# Reading a nanobody interface, one mutant at a time

The target is a carrier domain-containing protein from Bradyrhizobium, and the sequence used here may be just one domain of it. The site is mostly helical, spanning target residues from a serine near the middle of the chain through the following helix, with neighboring loops and a later helix also contributing.

Target sequence: MPPNTGQTLALVYGCLDEINDLRPPEEAIEKRPDVLLVGEGGSLDSLALTMLILNLERQASKMSGKEISLLDGRELEDNLARFATPAALAELVDEAVGA

Starting binder, a 123-residue nanobody: QVQLVESGGGLAKPGGSLRLSCVATGTTDRLILPGWYRQAPGKDRELVAEINILGLKNYADSVKGRFTISRDDAKNAVYLQMSDLKSEDTAVYYCNIIFVRKTPDSIDPYSYWGQGTRVTVSS

The predicted pose of the binder on its target:
Amino acid sequence: MPPNTGQTLALVYGCLDEINDLRPPEEAIEKRPDVLLVGEGGSLDSLALTMLILNLERQASKMSGKEISLLDGRELEDNLARFATPAALAELVDEAVGA
Amino acid sequence: QVQLVESGGGLAKPGGSLRLSCVATGTTDRLILPGWYRQAPGKDRELVAEINILGLKNYADSVKGRFTISRDDAKNAVYLQMSDLKSEDTAVYYCNIIFVRKTPDSIDPYSYWGQGTRVTVSS
């Protein structure tokens, strides 16, 4: 069965915890569904965002038993919002697992 | 072994254009963060432009609107189109690419630098 959004959001928060372990506490990313991760005001630089996405792919692949790709067929201009927040990422993961 | 081959540098006049190219060989690993850096004499190396795996582009303030980074993953290549060149753009330009080796157990980033290509903008 595909994970529901609550389970998938927890997966995203787990990946954020890994990033936060490498940051000073005052720079820690708040674990909220709507915190901005990318774009102006976002808390992740390009490398950190990329590593988050790749780590989500790895974890989702382990959980689902499928090869999960979050980047295939996606063009930035049509999809930036899909990566902007933990809630958006959770929906993206649910969609990829369900496919 | 991985090699980054830069080309396209040279002499330009103010207001002119150059296109830098960087091609990676020796790996099938995915390019996750190609970028261009530059170092002018007596200055620290600085980021000029980078483009991540989503296609998000980041530019130094001094080049916004004048330079464009792009990538061609089928060719393992990254490009820097430089327009409206100014004397302060004079520097050695370096390609840096972060790759990832992905296994079921880990995601292992690593990087390489090119040897640099010189850009001289003189009036």

None of these binders has been made or assayed; every structure and binding effect is computed. Residues are numbered sequentially along each chain, not by an antibody scheme. Replacements are always in the binder, and each mutant is compared with the parent sequence, the best design so far.

## 1. P104→L/P109→V

Problem: Is P104→L/P109→V expected to increase the affinity of the binder for the target?

Solution: No; little change is expected. Both positions lie in CDR3. Leucine, like proline, only grazes target R58 and K62, and valine takes over proline's contact with target M51. Removing the proline rings creates no new partners for either position. The parent sequence stays.

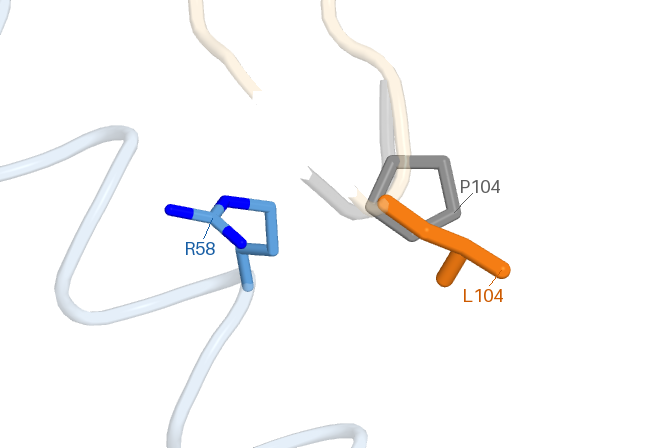
P104→L near target R58, with the old binder laid onto the new pose; in close-ups the old side chain is gray, the new one orange and target residues blue. Only one of the repeated predictions is pictured each time, with dashes for its possible hydrogen bonds; the discussion ignores those that don't recur across predictions.

## 2. L54→I/D105→N

Problem: Is the binder predicted to bind better with L54→I/D105→N?

Solution: Yes, better. In CDR2, isoleucine keeps leucine's contacts with target L49 and F83, gives up target I53 and L71, and adds a backbone hydrogen bond to target N79. Its branched shape may suit this hydrophobic patch. In CDR3, residue 105 loses its charge but still only brushes target R58. The credit cannot be divided, and both replacements are carried forward.

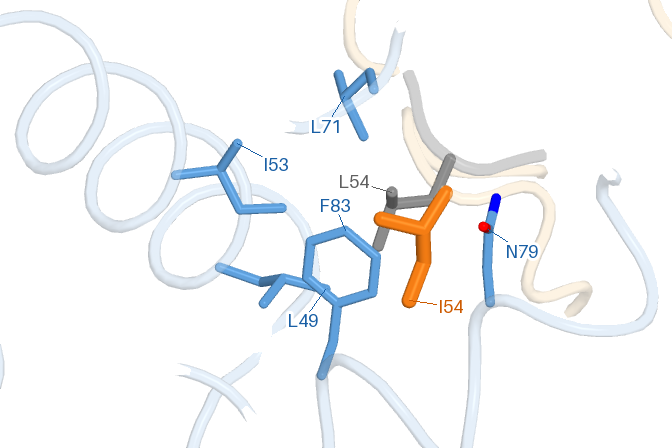
L54→I with target L49, I53, L71, N79 and F83.

## 3. I32→V/P109→L

Problem: Evaluate I32→V/P109→L: predicted better binder, worse binder, or equivalent?

Solution: Better binder. Valine in CDR1 rests against target T50, as isoleucine did. In this parent sequence P109 hardly reaches target M51, whereas leucine settles against it. A longer hydrophobic side chain plausibly fits the methionine better, though either replacement could be responsible. Both are kept.

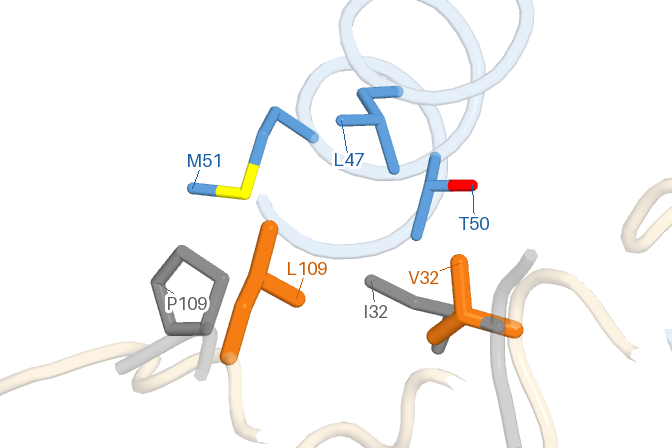
I32→V and P109→L with target L47, T50 and M51.

## 4. V32→L

Problem: How does V32→L change predicted affinity for the target?

Solution: It probably lowers it. Leucine still meets target T50, but binder L33 loses target S46 and binder K102 loses its salt bridge to target E57. Valine and isoleucine both branch next to the backbone; leucine branches farther out and may nudge the binder out of position. V32 stays.

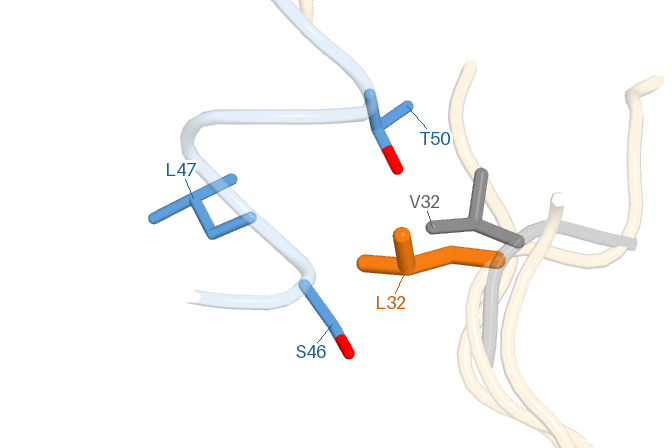
V32→L with target S46, L47 and T50.

## 5. P104→L/D108→E

Problem: Should we expect higher affinity from P104→L/D108→E?

Solution: No; essentially no change is expected. Leucine comes just within reach of target R58 and K62, where proline has no lasting contact. Residue 108, also in CDR3, stays clear of the target with either acid. The mutant is set aside.

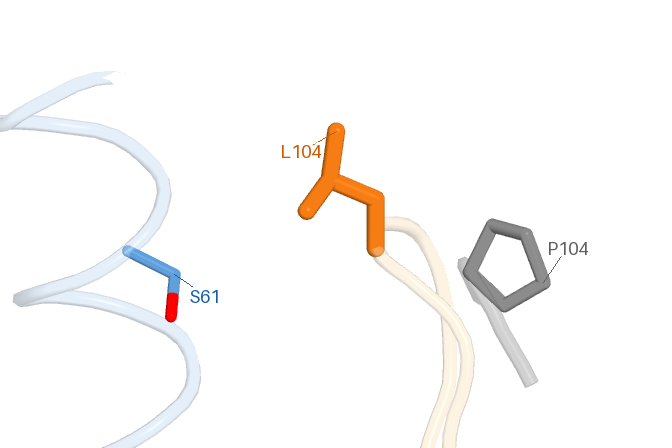
P104→L with target S61.

## 6. I54→M/S106→W

Problem: Does the modelled binder bind better with I54→M/S106→W?

Solution: No, far worse. The mutant has no reliable placement on the target, so its contacts cannot be interpreted. In the parent sequence, I54 sits against target L49 and F83, and S106 skims target R58. Flexible methionine may fit the patch poorly, or bulky tryptophan may disturb CDR3. Neither is kept.

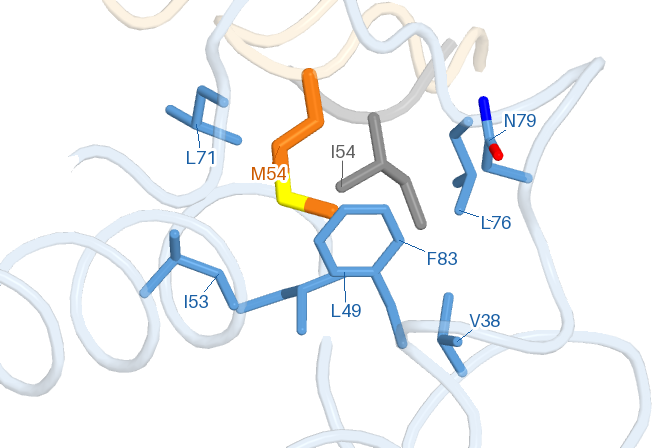
I54→M with nearby target residues, including L49, N79 and F83.

## 7. G55→K/L56→H

Problem: Is G55→K/L56→H predicted to give a better, worse or equivalent binder?

Solution: An equivalent one. Lysine loses glycine's faint contact with target L76. Histidine lies against target L80, whereas leucine only brushes it along with target V38 and G39. This part of CDR2 seems to tolerate polar side chains without benefiting. The parent sequence stays.

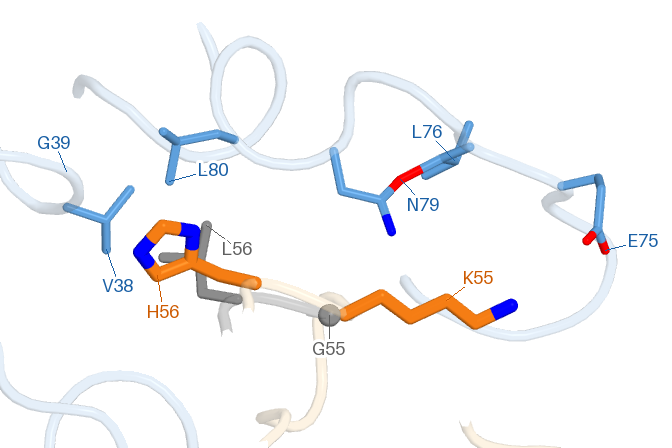
G55→K and L56→H with target residues including V38, L76 and L80.

## 8. G55→S/L56→M/S106→R

Problem: What does G55→S/L56→M/S106→R do to predicted affinity?

Solution: It probably leaves it unchanged. Serine keeps the light touch on target L76, methionine nestles against target V38 and L80, and binder I54 also reaches L80. Arginine loses serine's slight contact with target R58. The extra hydrophobic packing brings no net gain, and nothing is carried forward.

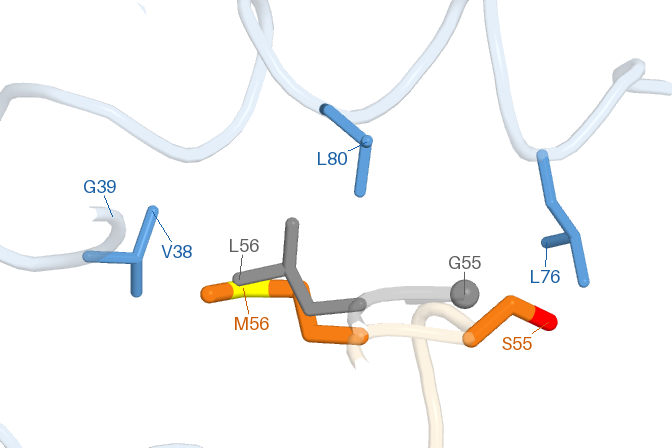
G55→S and L56→M with target V38, G39, L76 and L80.

## 9. V100→A/P104→F/I107→V

Problem: Is V100→A/P104→F/I107→V expected to increase affinity?

Solution: Yes, an increase is expected. Where proline made no lasting contact, F104 leans on target K62 and forms backbone hydrogen bonds with target R58 and K62. V107 keeps isoleucine's contacts with target M51 and L54. A100 largely withdraws from target L54, while binder I53 gains it and binder K102 meets target R58.

The smaller side chains may let CDR3 settle differently along the helix, but no replacement is isolated. All three are carried forward.

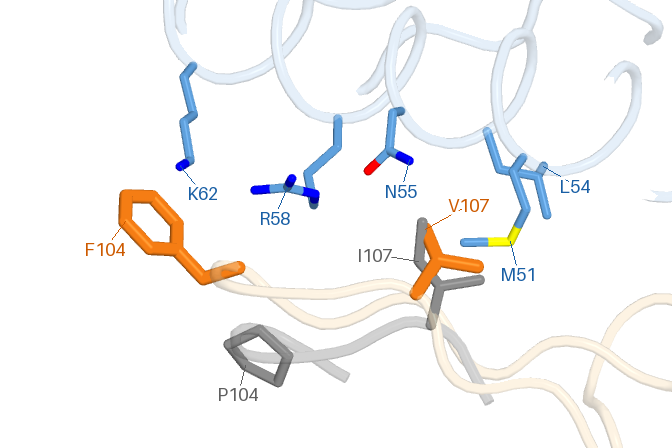
I107→V and P104→F with target M51, L54, N55, R58 and K62.

## 10. K102→T

Problem: Is binding predicted to be better with K102→T?

Solution: No, about the same. Threonine keeps the contact with target R58 but cannot form lysine's salt bridge to target E57. That bridge appears dispensable, perhaps because water competes well for exposed charges. K102 stays.

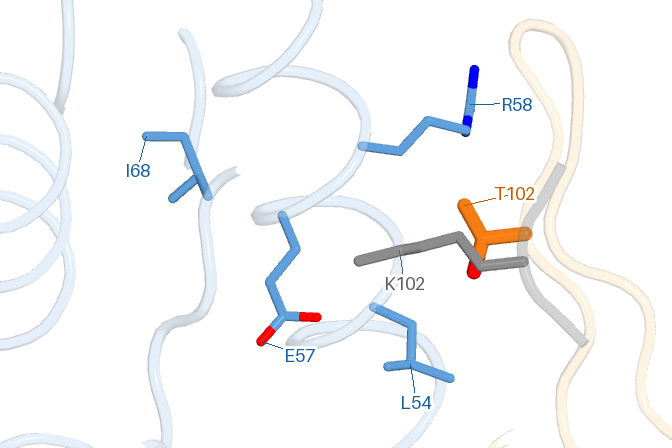
K102→T with target L54, E57, R58 and I68.

## 11. L33→H/A100→T

Problem: Evaluate L33→H/A100→T: is the predicted binder better, worse or equivalent?

Solution: Worse. In CDR1, histidine keeps target S46 but loses leucine's hydrophobic partner, target L47. Threonine makes fuller contact with target L54 than alanine does. Although binder I53 and V107 gain contacts, binder N52 loses its hydrogen bond to target S46, and binder K102 leaves target E57 and R58. Polar groups beside these leucines may be a poor match. Both replacements are dropped.

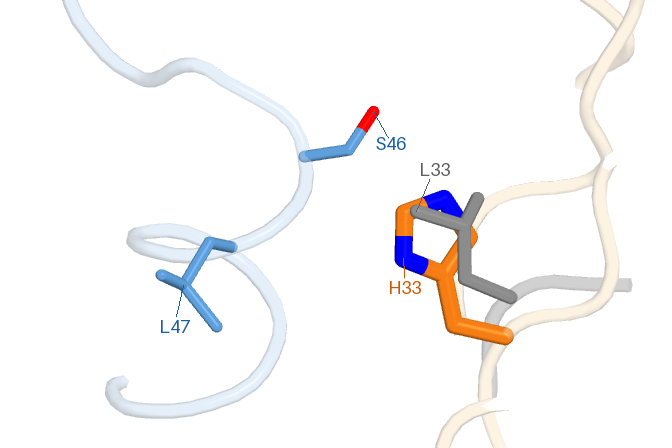
L33→H with target S46 and L47.

## 12. I54→V/T103→G/L109→F

Problem: How does I54→V/T103→G/L109→F change modelled affinity?

Solution: It probably lowers it. Valine retains target L49 and F83, and glycine, like threonine, grazes target R58. Phenylalanine spreads beyond target M51 to L47 and T50. However, binder I53 loses target L54, and binder K102 and F104 lose their interactions with target R58. The larger ring or the more flexible glycine may shift CDR3, or valine may underfill its patch. The parent sequence stays.

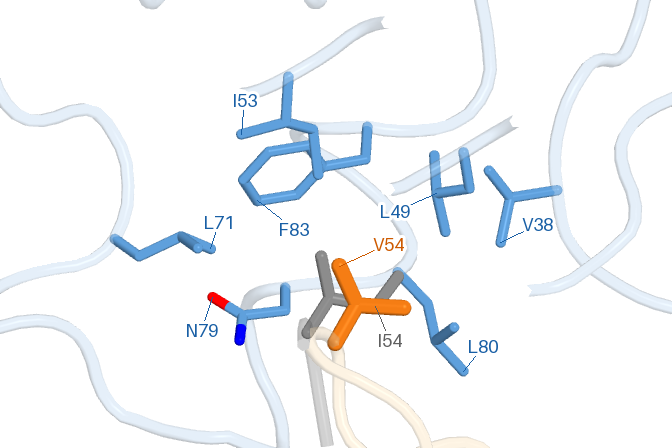
I54→V with surrounding target residues, including L49 and F83.

## 13. F104→L

Problem: Is F104→L expected to raise affinity for the target?

Solution: No; little change is expected. Leucine keeps the backbone hydrogen bond to target R58 but loses both the packing and the hydrogen bond with target K62. Binder I54 picks up target N79. The aromatic ring therefore seems unnecessary, even though it arrived in an improved mutant. F104 stays.

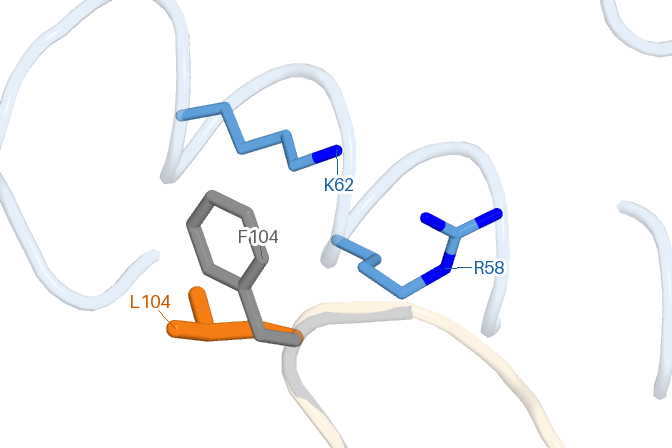
F104→L with target R58 and K62.

## 14. I54→V/V107→I

Problem: Is the binder predicted to hold the target better with I54→V/V107→I?

Solution: No, worse. V54 adds target L80 to L49 and F83, and I107 adds target N55 to M51 and L54. These gains do not explain the decline. Valine at 54 also appears in mutant 12, which casts suspicion on it, but it is never tested alone. Neither replacement is kept.

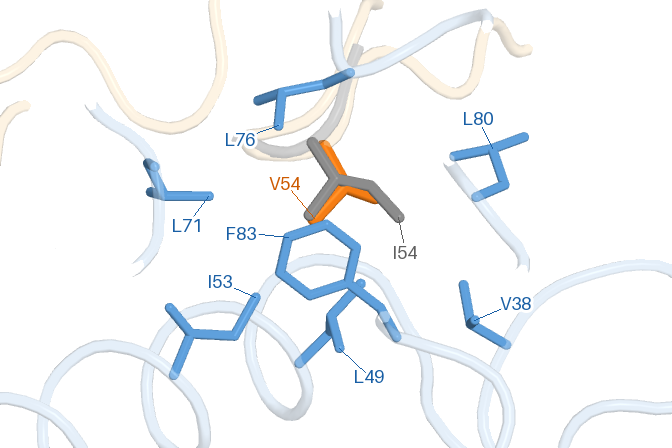
I54→V with target residues including L49, L80 and F83.

## 15. Y110→F

Problem: Does Y110→F give a better, worse or equivalent binder in the prediction?

Solution: A better one. This CDR3 residue has no persistent contact with the target, with or without its hydroxyl. Elsewhere, binder E50 replaces binder N52 as the hydrogen-bond partner of target S46, binder I53 gains target L49 and I53, and binder F104 loses its hydrogen bond to target K62. The benefit is presumably indirect, perhaps through how the loops sit. F110 is carried forward.

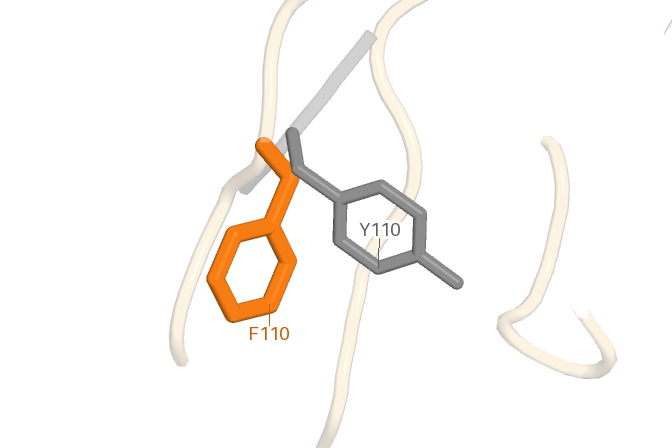
Y110→F, with no target residue close enough to be drawn.

## 16. N52→D/I54→D

Problem: How is N52→D/I54→D predicted to change affinity?

Solution: It probably lowers it sharply, and no dependable binding arrangement emerges. In the parent sequence both CDR2 residues lie against target L49, and I54 also meets target F83. Burying carboxylates against hydrophobic side chains costs them their water without supplying a partner, which likely explains the loss. Both are dropped.

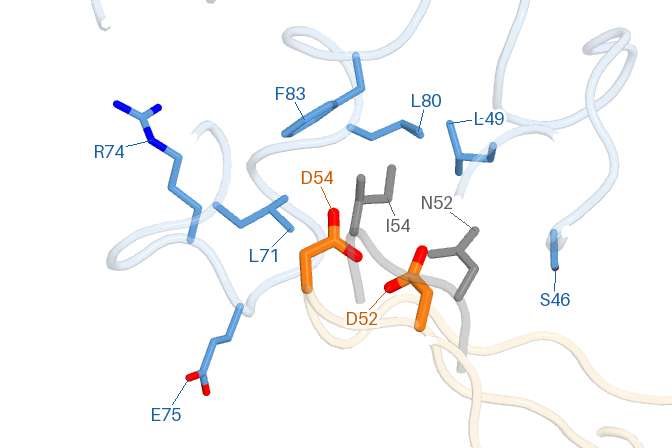
N52→D and I54→D laid onto the earlier design's pose, with target residues including S46, L49 and F83.

## 17. D108→N

Problem: Is an increase in affinity expected from D108→N?

Solution: No; it is expected to stay much the same. Neither side chain engages the target. Together with the glutamate in mutant 5, this suggests that charge matters little here. The parent sequence stays.

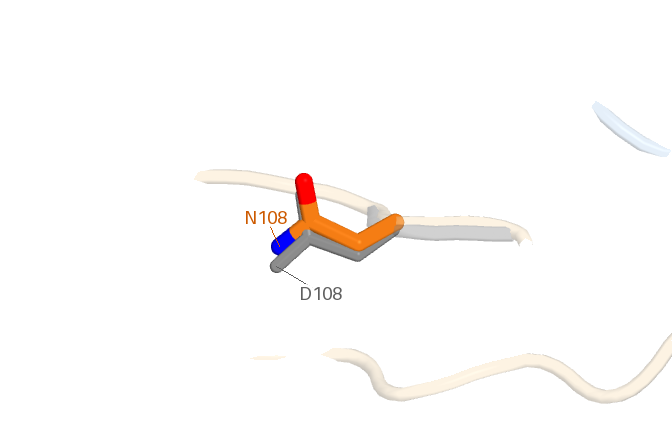
D108→N, with no target residue near enough to be shown.

## 18. I54→F/V107→L

Problem: Does the binder bind better, as modelled, with I54→F/V107→L?

Solution: No, far worse. Phenylalanine keeps target L49 and F83, reaches target I53, L71 and L76, and makes a backbone-to-backbone hydrogen bond with L76. Leucine keeps target L54 and N55 but loses M51. Binder L33 and E50 leave target S46, though binder N52 regains it, and binder I53 leaves target L49. The ring may win its contacts by displacing its neighbors, or leucine may fit the helix poorly. Neither is kept.

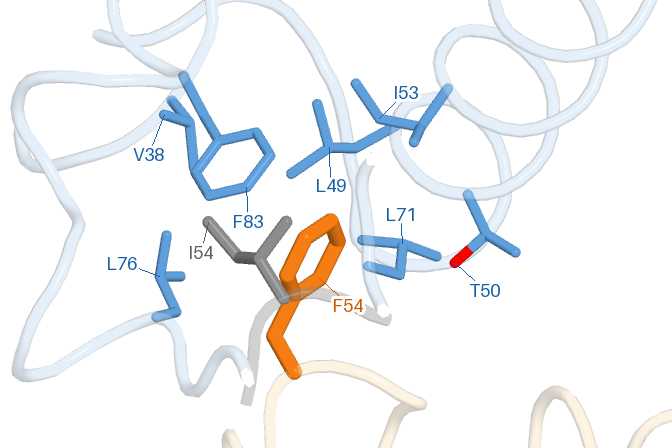
I54→F with target residues including L49, I53, L71, L76 and F83.

## 19. L33→S/T103→R/F104→T

Problem: Evaluate L33→S/T103→R/F104→T: predicted to be better, worse or equivalent?

Solution: Worse. Serine only skims target S46, which leucine covered. R103 loses threonine's light contact with target R58, and T104 lets go of target R58 and K62. Binder N105 also loses its backbone hydrogen bond to R58, and binder V107 leaves target M51 and N55. CDR1 and CDR3 both appear to loosen, so the blame cannot be assigned. The parent sequence stays.

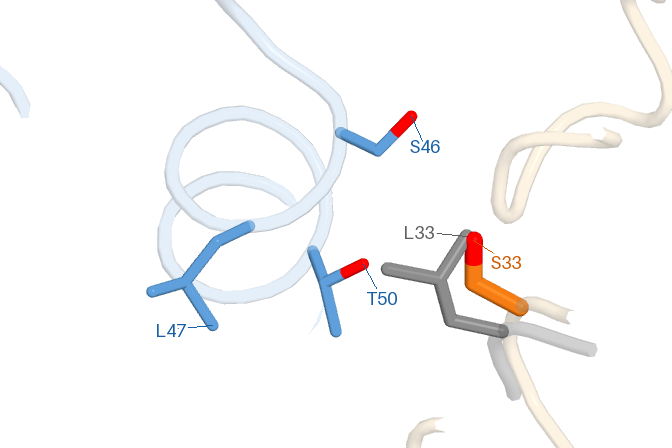
L33→S with target S46, L47 and T50.

## The resulting design

The best design is mutant 15, which differs from the start by I32→V/L54→I/V100→A/P104→F/D105→N/I107→V/P109→L/Y110→F. It is predicted to be a far better binder than the starting nanobody, although confidence in its modelled interface is only moderate.

Final sequence: QVQLVESGGGLAKPGGSLRLSCVATGTTDRLVLPGWYRQAPGKDRELVAEINIIGLKNYADSVKGRFTISRDDAKNAVYLQMSDLKSEDTAVYYCNIIFARKTFNSVDLFSYWGQGTRVTVSS

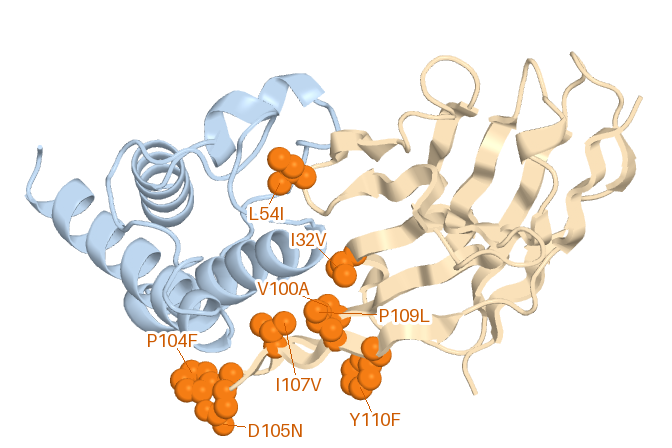
The whole final complex, with the target pale blue, the binder pale orange and side chains that differ from the start as orange spheres.

## What this target wants from a binder

The predictions favor medium-sized aliphatic side chains on a largely hydrophobic surface. In CDR2, binder I53 covers target L49, T50, I53, L54 and L71, while binder I54 meets target L49 and F83. Isoleucine is the preferred choice at 54: every mutant carrying methionine, valine, aspartate or phenylalanine there fares worse, though always alongside other replacements.

In CDR1, the predictions favor compact valine at 32, against target T50, and leucine at 33, against target S46. In CDR3, they favor valine at 107, across target M51, L54 and N55, and leucine at 109, against target L47 and M51. Small alanine is accepted at 100, phenylalanine or leucine serves at 104, and phenylalanine beats tyrosine at 110 without directly engaging the target.

Polar contacts border this core. Binder E50 hydrogen-bonds to target S46, binder F104 and N105 form backbone hydrogen bonds with target R58, and binder R30 and K102 pair with target E57, although the lysine is replaceable. The replacements tried at 55, 56 and 108 make little predicted difference.

The predictions argue against leucine at 32 and, less certainly, against acids facing target L49, a bulky ring at 54 and polar residues at 33. A side chain that reaches more of this target is often no improvement, so judge it also by what happens to its neighbors.